A phenylalanine in a loop of the target, an ankyrin repeat domain-containing protein from Legionellales, is the most distinctive residue of a site that combines hydrophobic helical surface with polar and charged side chains.

Target sequence: MTLFPKAQRLEILLGQNFSSKTIFHAIAKYPENINNILSLLPEEHWLESFSTQDDAGNTVFHYAAQYPDSFGRILALLSNEQCLEMLKITNNSSSSVLSRVTDDDKNIEMISKRLPLFKIPPKASDRPPLQ

Starting minibinder, 78 residues: SKEEKIERLTKLLEDILTGIVGAEDDEDLYDILEDNAYKIAVREFPNASDKEQKKIAKKVIKELKKRMKKKKKERERQ

Here is the predicted structure of the unmutated complex.
């Protein structure tokens, strides 16, 4: 059955490669491009895209933790409850999104303002490095 | 036709990438798009061998890279 162009666009945007990465894993380092791509993706698919884990178990947030502007932009699209769920996702090394964020004071400040009752673990510099 | 289906897929990817300014040389992104183009090629060319379907996906990405490089050069001339 031949897919229509709209369905093919959705398939491309949600599609995982052989390392289980979506385009969102690749563009986390480009904060301005995240909003452009999301405008092509229906909102009902946003949470699915942000929670998709690649072969290392990383979501887009694990990669975006190194890029505070990208992290903040994606986080701002989620409810408080959704943010908590995303921050707790662990990769195959048992590293949560939250544990990677604690290396950057800008990210910590954004989380503390957004989720004031959420306890932030110690900075990663006080913990073993990711393996 | 085969060529029409290849052009349609290439244009679809081009339209998506036109919204991603600054990623014209991002090989990780092209690797993801190639695998997705392959999945579409399996459906659009079901009678072709797996090897031919993979070649179609590679052809699509090669042409896409050419178009995006041209767009980058045109943008830089302004």
């Amino acid at each position: 059955m031949t897919l229509f162009p709209k369905a093919q666009r959705l398939e491309i945007l949600l599609g995982q490669n052989f390392s289980s990465k979506t385009i969102f894993h690749a563009i986390a380092k480009y904060p301005e491009n995240i909003n452009n791509i999301l405008s092509l993706l229906p909102e009902e698919h946003w949470l699915e895209s942000f929670s998709t884990q690649d072969d290392a178990g990383n979501t887009v947030f694990h990669y975006a933790a190194q890029y505070p502007d990208s992290f903040g932009r994606i986080l701002a699209l989620l409810s408080n409850e959704q943010c908590l769920e995303m921050l707790k996702i662990t990769n195959n090394s048992s590293s949560s999104v939250l544990s990677r964020v604690t290396d950057d004071d800008k990210n910590i400040e954004m989380i503390s303002k957004r989720l004031p009752l959420f306890k932030i673990p110690p900075k990663a510099s006080d913990r073993p490095p990711l393996q | 036709s085969k060529e029409e289906k290849i052009e349609r897929l290439t244009k679809l990817l081009e339209d998506i990438l036109t919204g991603i300014v600054g990623a014209e040389d991002d090989e990780d992104l092209y690797d993801i798009l190639e695998d997705n183009a392959y999945k579409i090629a399996v459906r659009e060319f079901p009678n072709a061998s797996d090897k031919e379907q993979k070649k179609i996906a590679k052809k699509v990405i090669k042409e896409l890279k050419k178009r995006m490089k041209k767009k980058k050069k045109e943008r830089e001339r302004q």

All structures and outcomes here are computed, and none has been tested by experiment. The binder meets the site with two helices and the loop between them, resting its second helix against that phenylalanine, Phe18. Each mutant changes the binder and is compared with the baseline, the best design up to that point.

With arginine in place of Ile16 and serine in place of Gly19, the predicted effect is strongly negative. The calculation finds no reliable bound arrangement. In the baseline, Ile16 lies against target Arg9 and Ile12, and the Gly19 backbone hydrogen-bonds to target Asn36. A positive charge near Arg9 or crowding at the glycine could each disrupt this first helix.

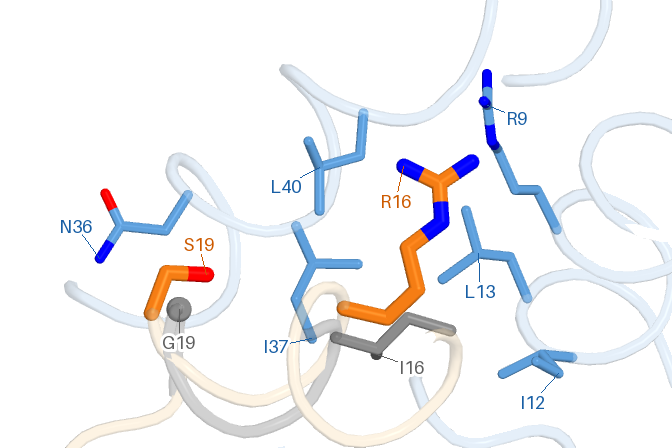
Arginine in place of Ile16 and serine in place of Gly19 near target Arg9, Ile12 and Asn36, with old side chains gray, new ones orange and target residues blue. These views use one predicted model apiece and draw its polar contacts as dashes; a bond that most other predictions lack is treated as absent in the text.

Leucine in place of Ile20, in the loop, is predicted to bind more tightly. It keeps target Asn33 and Ile37 as partners but leaves Ile27. Binder Val21 gains contact with target Tyr30, while binder Asp26 loses its polar links. Branching farther from the backbone may suit this surface better. The mutant becomes the baseline.

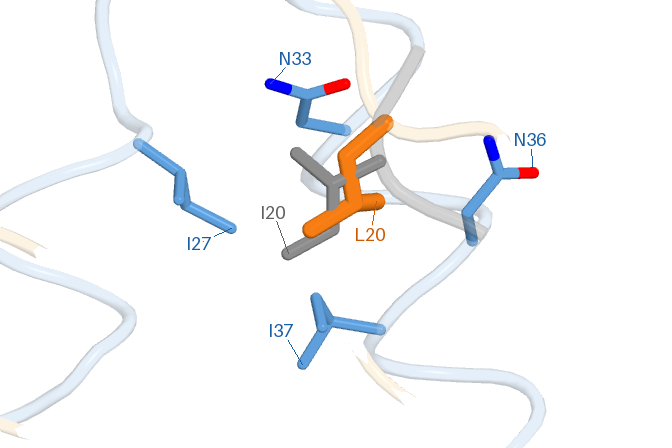
Leucine in place of Ile20, with target Ile27, Asn33, Asn36 and Ile37.

Glutamate in place of Asp28 leaves predicted binding about the same. The aspartate, in the second helix, only grazes target Ala26, whereas the longer glutamate packs there and forms a salt bridge with target Lys21. Binder Asp26 recovers its polar links, but binder Val21 and Leu33 lose packing, perhaps offsetting the gains. The baseline stands.

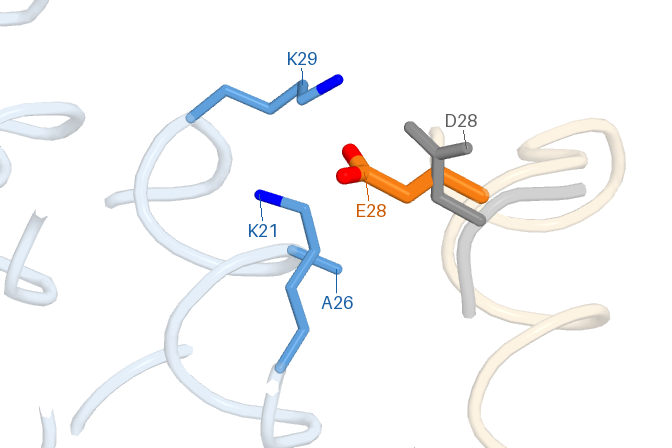
Glutamate in place of Asp28, with target Lys21, Ala26 and Lys29.

Valine in place of Ala23, together with glutamate in place of Asp28, is predicted to boost binding. Valine packs against target Tyr30, where alanine has no stable contact. Glu28 now pairs with target Lys29, and binder Asp26 engages both Lys29 and Tyr30. Since glutamate alone is neutral, the gain probably comes from valine or from the combination. Both changes enter the baseline.

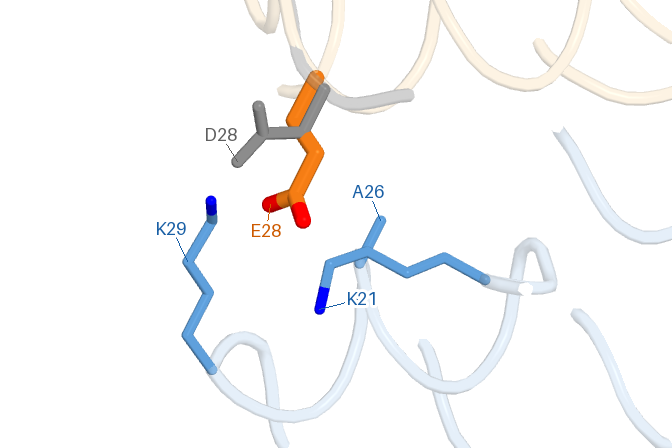
Glutamate in place of Asp28 in the double mutant, with target Lys21, Ala26 and Lys29.

Tyrosine in place of Leu29 is disfavored by the calculation. The leucine touches target Ile23; the ring also reaches Ala26 and Ile27 and hydrogen-bonds to the Ala26 backbone. However, binder Val23 leaves target Tyr30 and binder Asp26 loses its salt bridge, suggesting that the added bulk displaces the neighboring loop.

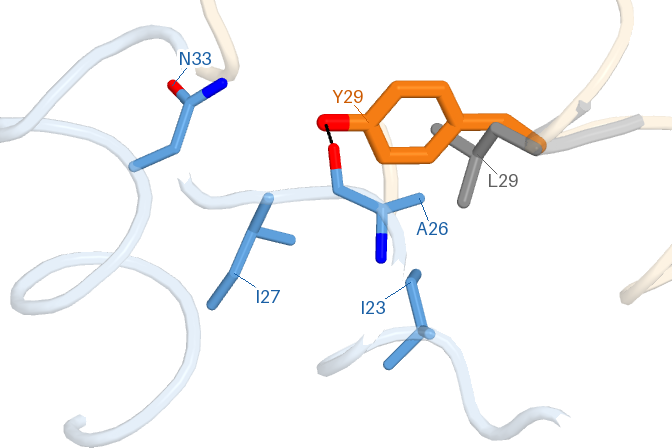
Tyrosine in place of Leu29, with target Ile23, Ala26 and Ile27.

A mutant with glutamate in place of Leu20 and arginine in place of Glu28 is predicted to bind much more weakly. Glu20 keeps the leucine's partners and adds a hydrogen bond to target Asn36, but sets a charge against hydrophobic Ile37. Arg28 gives up the salt bridge to target Lys29 and sits near the like charge of Lys21. Either mismatch could be responsible.

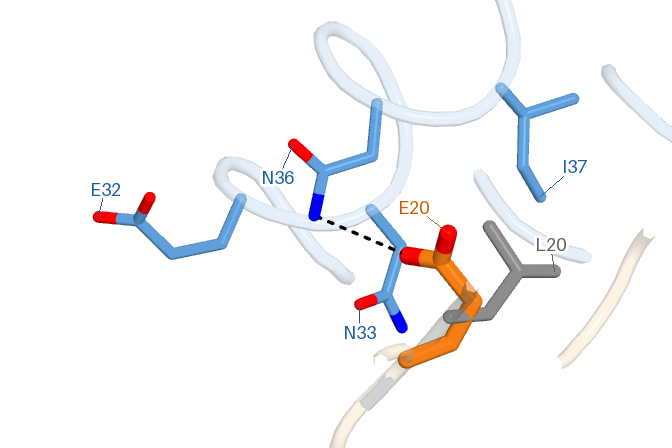
Glutamate in place of Leu20, with target Glu32, Asn33, Asn36 and Ile37.

For glutamate in place of Leu12 and glycine in place of Glu44, the predicted effect is negative. Glu12 forms a salt bridge with target Arg9 but loses the leucine's packing on Gln8, and Gly44 drops a hydrogen bond to that same glutamine. The new ion pair apparently cannot cover these losses, and glycine may also loosen the second helix.

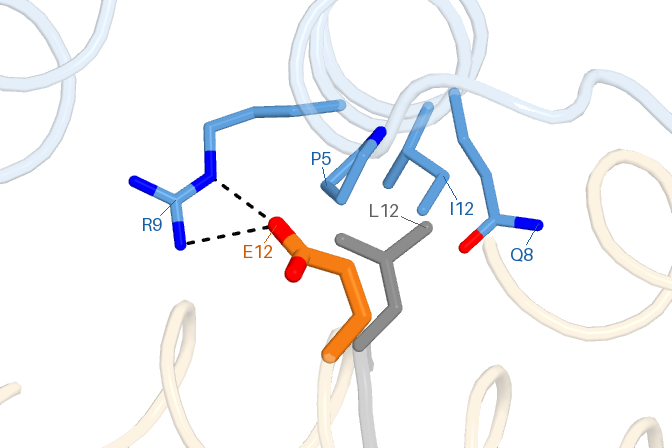
Glutamate in place of Leu12, with target Pro5, Gln8, Arg9 and Ile12.

Leucine in place of Ile32 is predicted to diminish binding. Both isomers touch target Asn17, Lys21, Thr22 and Ile23, so the partners alone do not explain the result. Nearby, binder Glu28 and Leu33 lose packing, which hints that isoleucine's shape seats the second helix better.

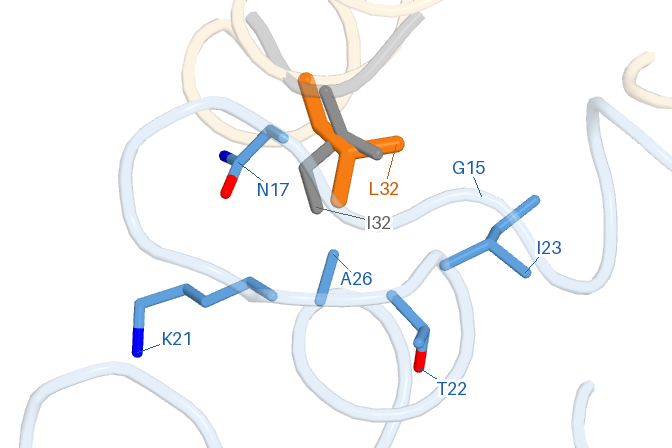
Leucine in place of Ile32, with target Asn17, Lys21, Thr22 and Ile23.

The calculation strongly disfavors glycine in place of Val21 combined with isoleucine in place of Ala41. The backbone hydrogen bond from position 21 to target Asn33 survives, and position 41 stays clear of the target. Binder Ile16 and Leu20 both lose packing, so the damage may be indirect, through a floppier loop or a more crowded binder core.

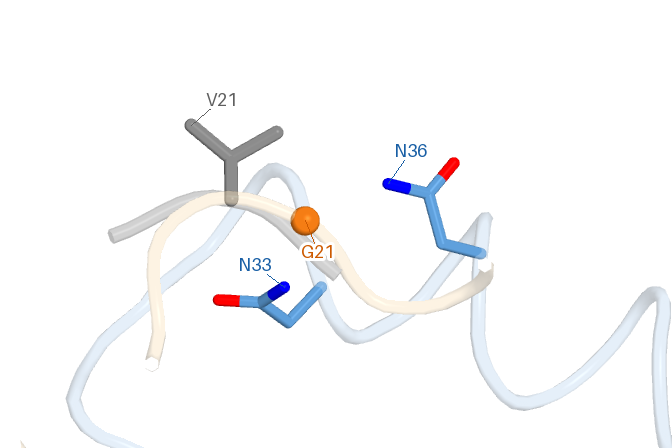
Glycine in place of Val21, with target Asn33 and Asn36.

Methionine in place of Leu12 with glutamate in place of Lys39 is predicted to bind more weakly. Methionine keeps target Gln8 and Arg9 and adds Ile12. Glu39 forfeits the lysine's hydrogen bond to the target Gln16 backbone and brushes the like-charged Glu11, while binder Tyr38 leaves target Phe18. The charge reversal is a plausible cause, though it is not tested alone.

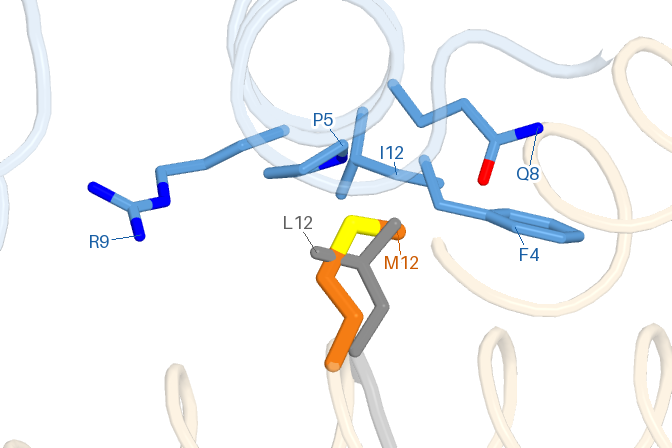
Methionine in place of Leu12, with target Gln8, Arg9 and Ile12.

Valine in place of both Ile16 and Asp35 has little predicted effect. Ile16 packs against target Arg9, Ile12, Leu13 and Leu40, whereas the shorter valine only skims this largely hydrophobic patch. Val35 still lies against target Asn17 and Phe18, without the aspartate's hydrogen bond to the Phe18 backbone. The two changes are tolerated together but are not kept.

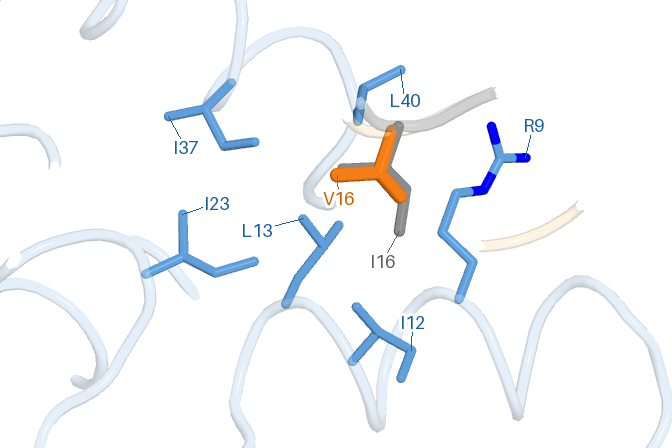
Valine in place of Ile16, with target Arg9, Ile12, Leu13 and Leu40.

With glutamine in place of Glu28, predicted binding is essentially unchanged. The neutral amide packs against target Lys21 and Ala26 but cannot form the salt bridge to Lys29. Binder Val23 and Asp26 also lose links to target Tyr30 and Lys29, so no single one of these contacts appears indispensable. Glu28 stays.

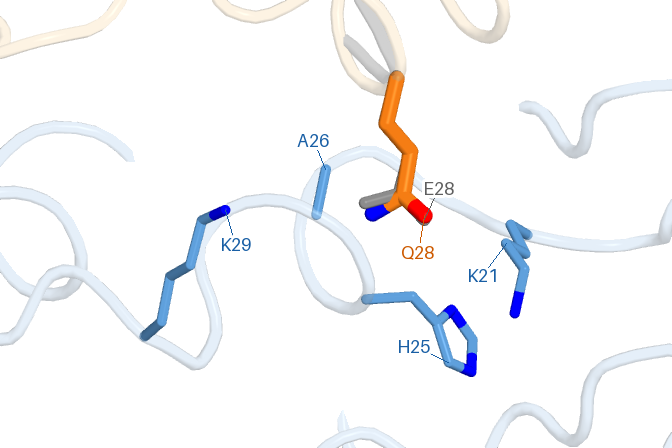
Glutamine in place of Glu28, with target Lys21, Ala26 and Lys29.

Tryptophan in place of Leu13 is predicted to diminish binding sharply. Like the leucine, it touches target Ile12, but binder Leu12 leaves target Arg9, and binder Ile32 leaves target Thr22 and Ile23. Losses on both helices suggest that the large ring does not fit without shifting them.

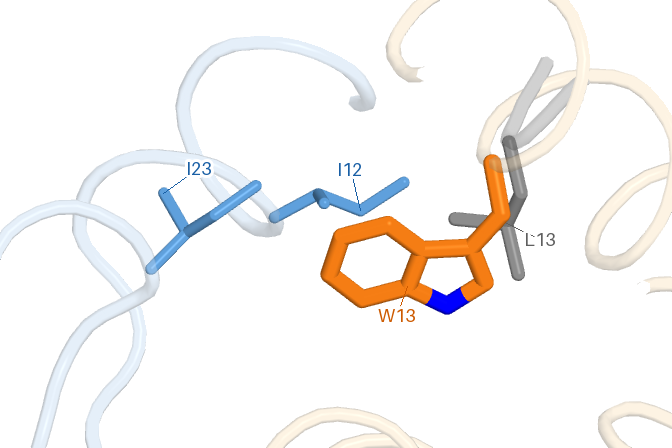
Tryptophan in place of Leu13, with target Ile12 and Ile23.

Methionine in place of Ile16 has a negative predicted effect. It keeps target Arg9, Ile12, Leu13 and Leu40 as partners, so lost contacts do not account for the outcome. Given that valine is tolerated in a double mutant, this patch may prefer a compact, branched side chain to a long, flexible one.

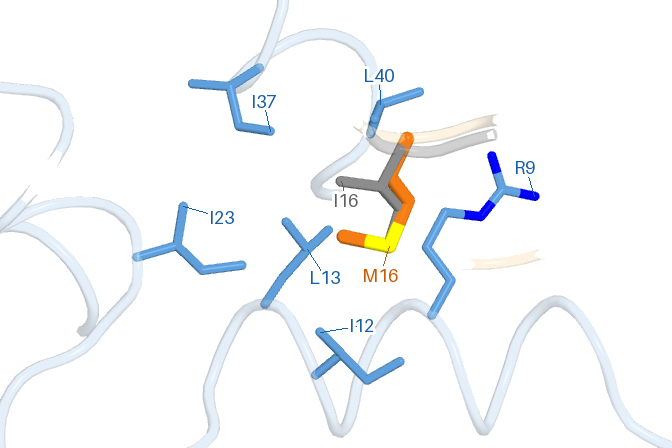
Methionine in place of Ile16, with target Arg9, Ile12, Leu13 and Leu40.

Threonine in place of Val21 plus leucine in place of Lys39 is disfavored by the calculation. Threonine preserves the backbone hydrogen bond to target Asn33. Leucine cannot replace the lysine's bond to the target Gln16 backbone and makes only glancing contact there. Both mutants lacking Lys39 fare worse, consistent with a useful role for its amine, although each carries another change.

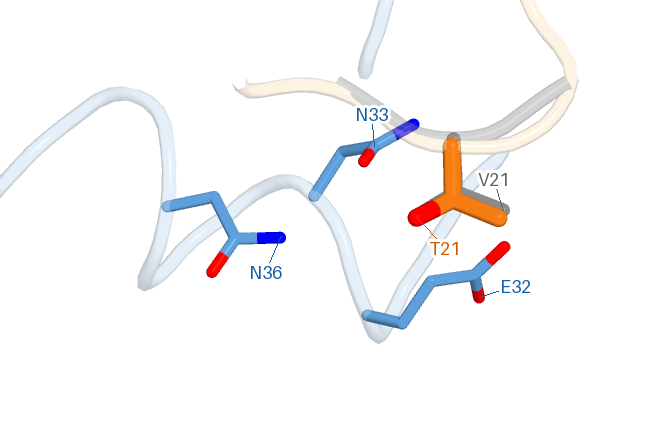
Threonine in place of Val21, with target Glu32, Asn33 and Asn36.

Isoleucine in place of Leu20 and alanine in place of Val23, both starting residues, are together predicted to bind more weakly. Ile20 keeps target Ile37 but trades Asn33 and Asn36 for Tyr30, which Ala23 still touches. Binder Ile16 also loses target Leu40. Because Glu28 remains, the result supports the leucine and valine, taken together, as the main source of the earlier gains.

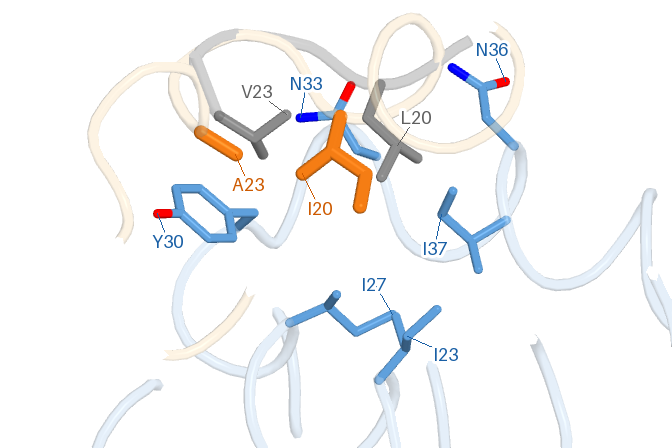
Isoleucine in place of Leu20 and alanine in place of Val23, with target Tyr30, Asn33, Asn36 and Ile37.

Tyrosine in place of both Leu20 and Arg43 has a large negative predicted effect. Tyr20 retains the leucine's partners and hydrogen-bonds to the target Ile37 backbone. Tyr43 exchanges a salt bridge with target Glu11 for packing on Leu3. Binder Ile32 and Leu33 both leave target Ile23, so the cost may lie in a shifted fit, the lost ion pair, or both.

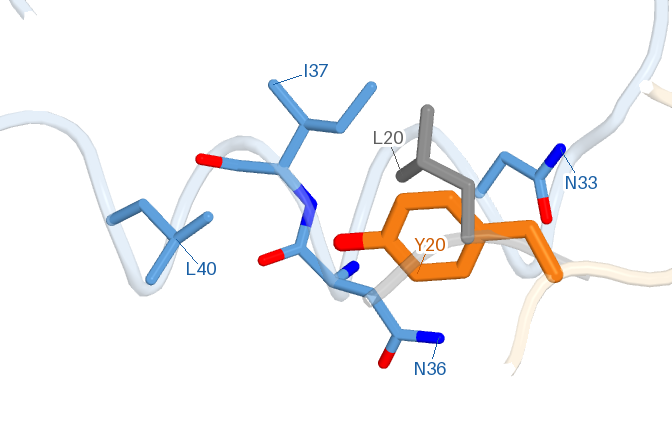
Tyrosine in place of Leu20, with target Asn33, Asn36, Ile37 and Leu40.

Glutamate in place of Asp35 is neutral in the calculation. It packs against target Asn17 and Phe18 as the aspartate does, but loses the hydrogen bond to the Phe18 backbone. As with valine here, that bond seems dispensable. The baseline is retained.

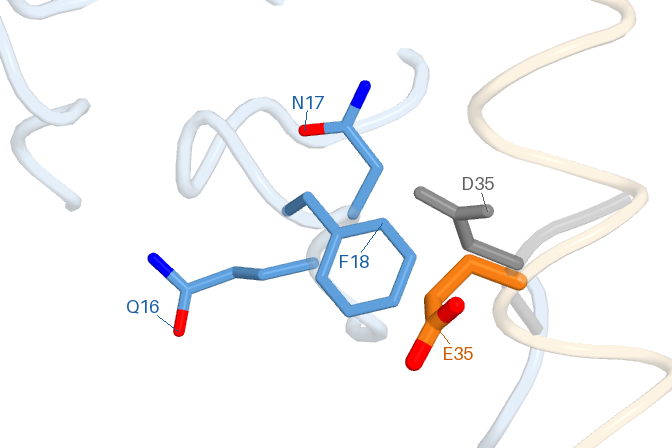
Glutamate in place of Asp35, with target Gln16, Asn17 and Phe18.

The best design overall carries leucine in place of Ile20, valine in place of Ala23 and glutamate in place of Asp28. It is predicted to bind far more tightly than the starting design, and its interface is modelled with confidence.

Final sequence: SKEEKIERLTKLLEDILTGLVGVEDDEELYDILEDNAYKIAVREFPNASDKEQKKIAKKVIKELKKRMKKKKKERERQ

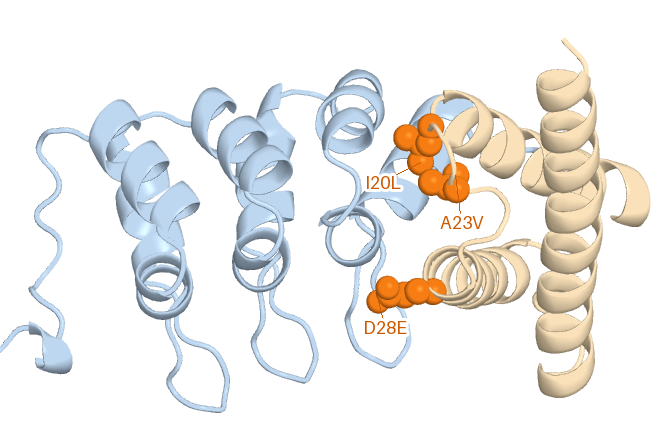
The final complex, with the target pale blue, the binder pale orange and the side chains that differ from the start as orange spheres.

Against this target, the predictions favor medium-sized aliphatic side chains of the appropriate shape. On the binder's first helix, these are Leu13 against target Ile12 and a compact, branched residue at position 16 against target Ile12, Leu13 and Leu40. In the loop, they are Leu20 against target Asn33, Asn36 and Ile37, and probably Val23 against target Tyr30. On the second helix, Leu29 and Ile32 cover target Ile23.

Around this core, the predictions lean toward keeping binder Lys39 for the target Gln16 backbone and binder Arg43 for target Glu11, along with binder Leu12, Gly19, Val21 and Glu44, though this evidence comes only from paired changes. Binder position 28 accepts glutamate or glutamine, and position 35 accepts acidic or small hydrophobic residues. The calculation disfavors aromatic bulk at binder positions 13 and 29, as well as mutants that bring a charge to position 16, a charge or ring to position 20, or a positive residue near the target's lysines. Added contacts are a poor guide when they come at the expense of the surrounding packing.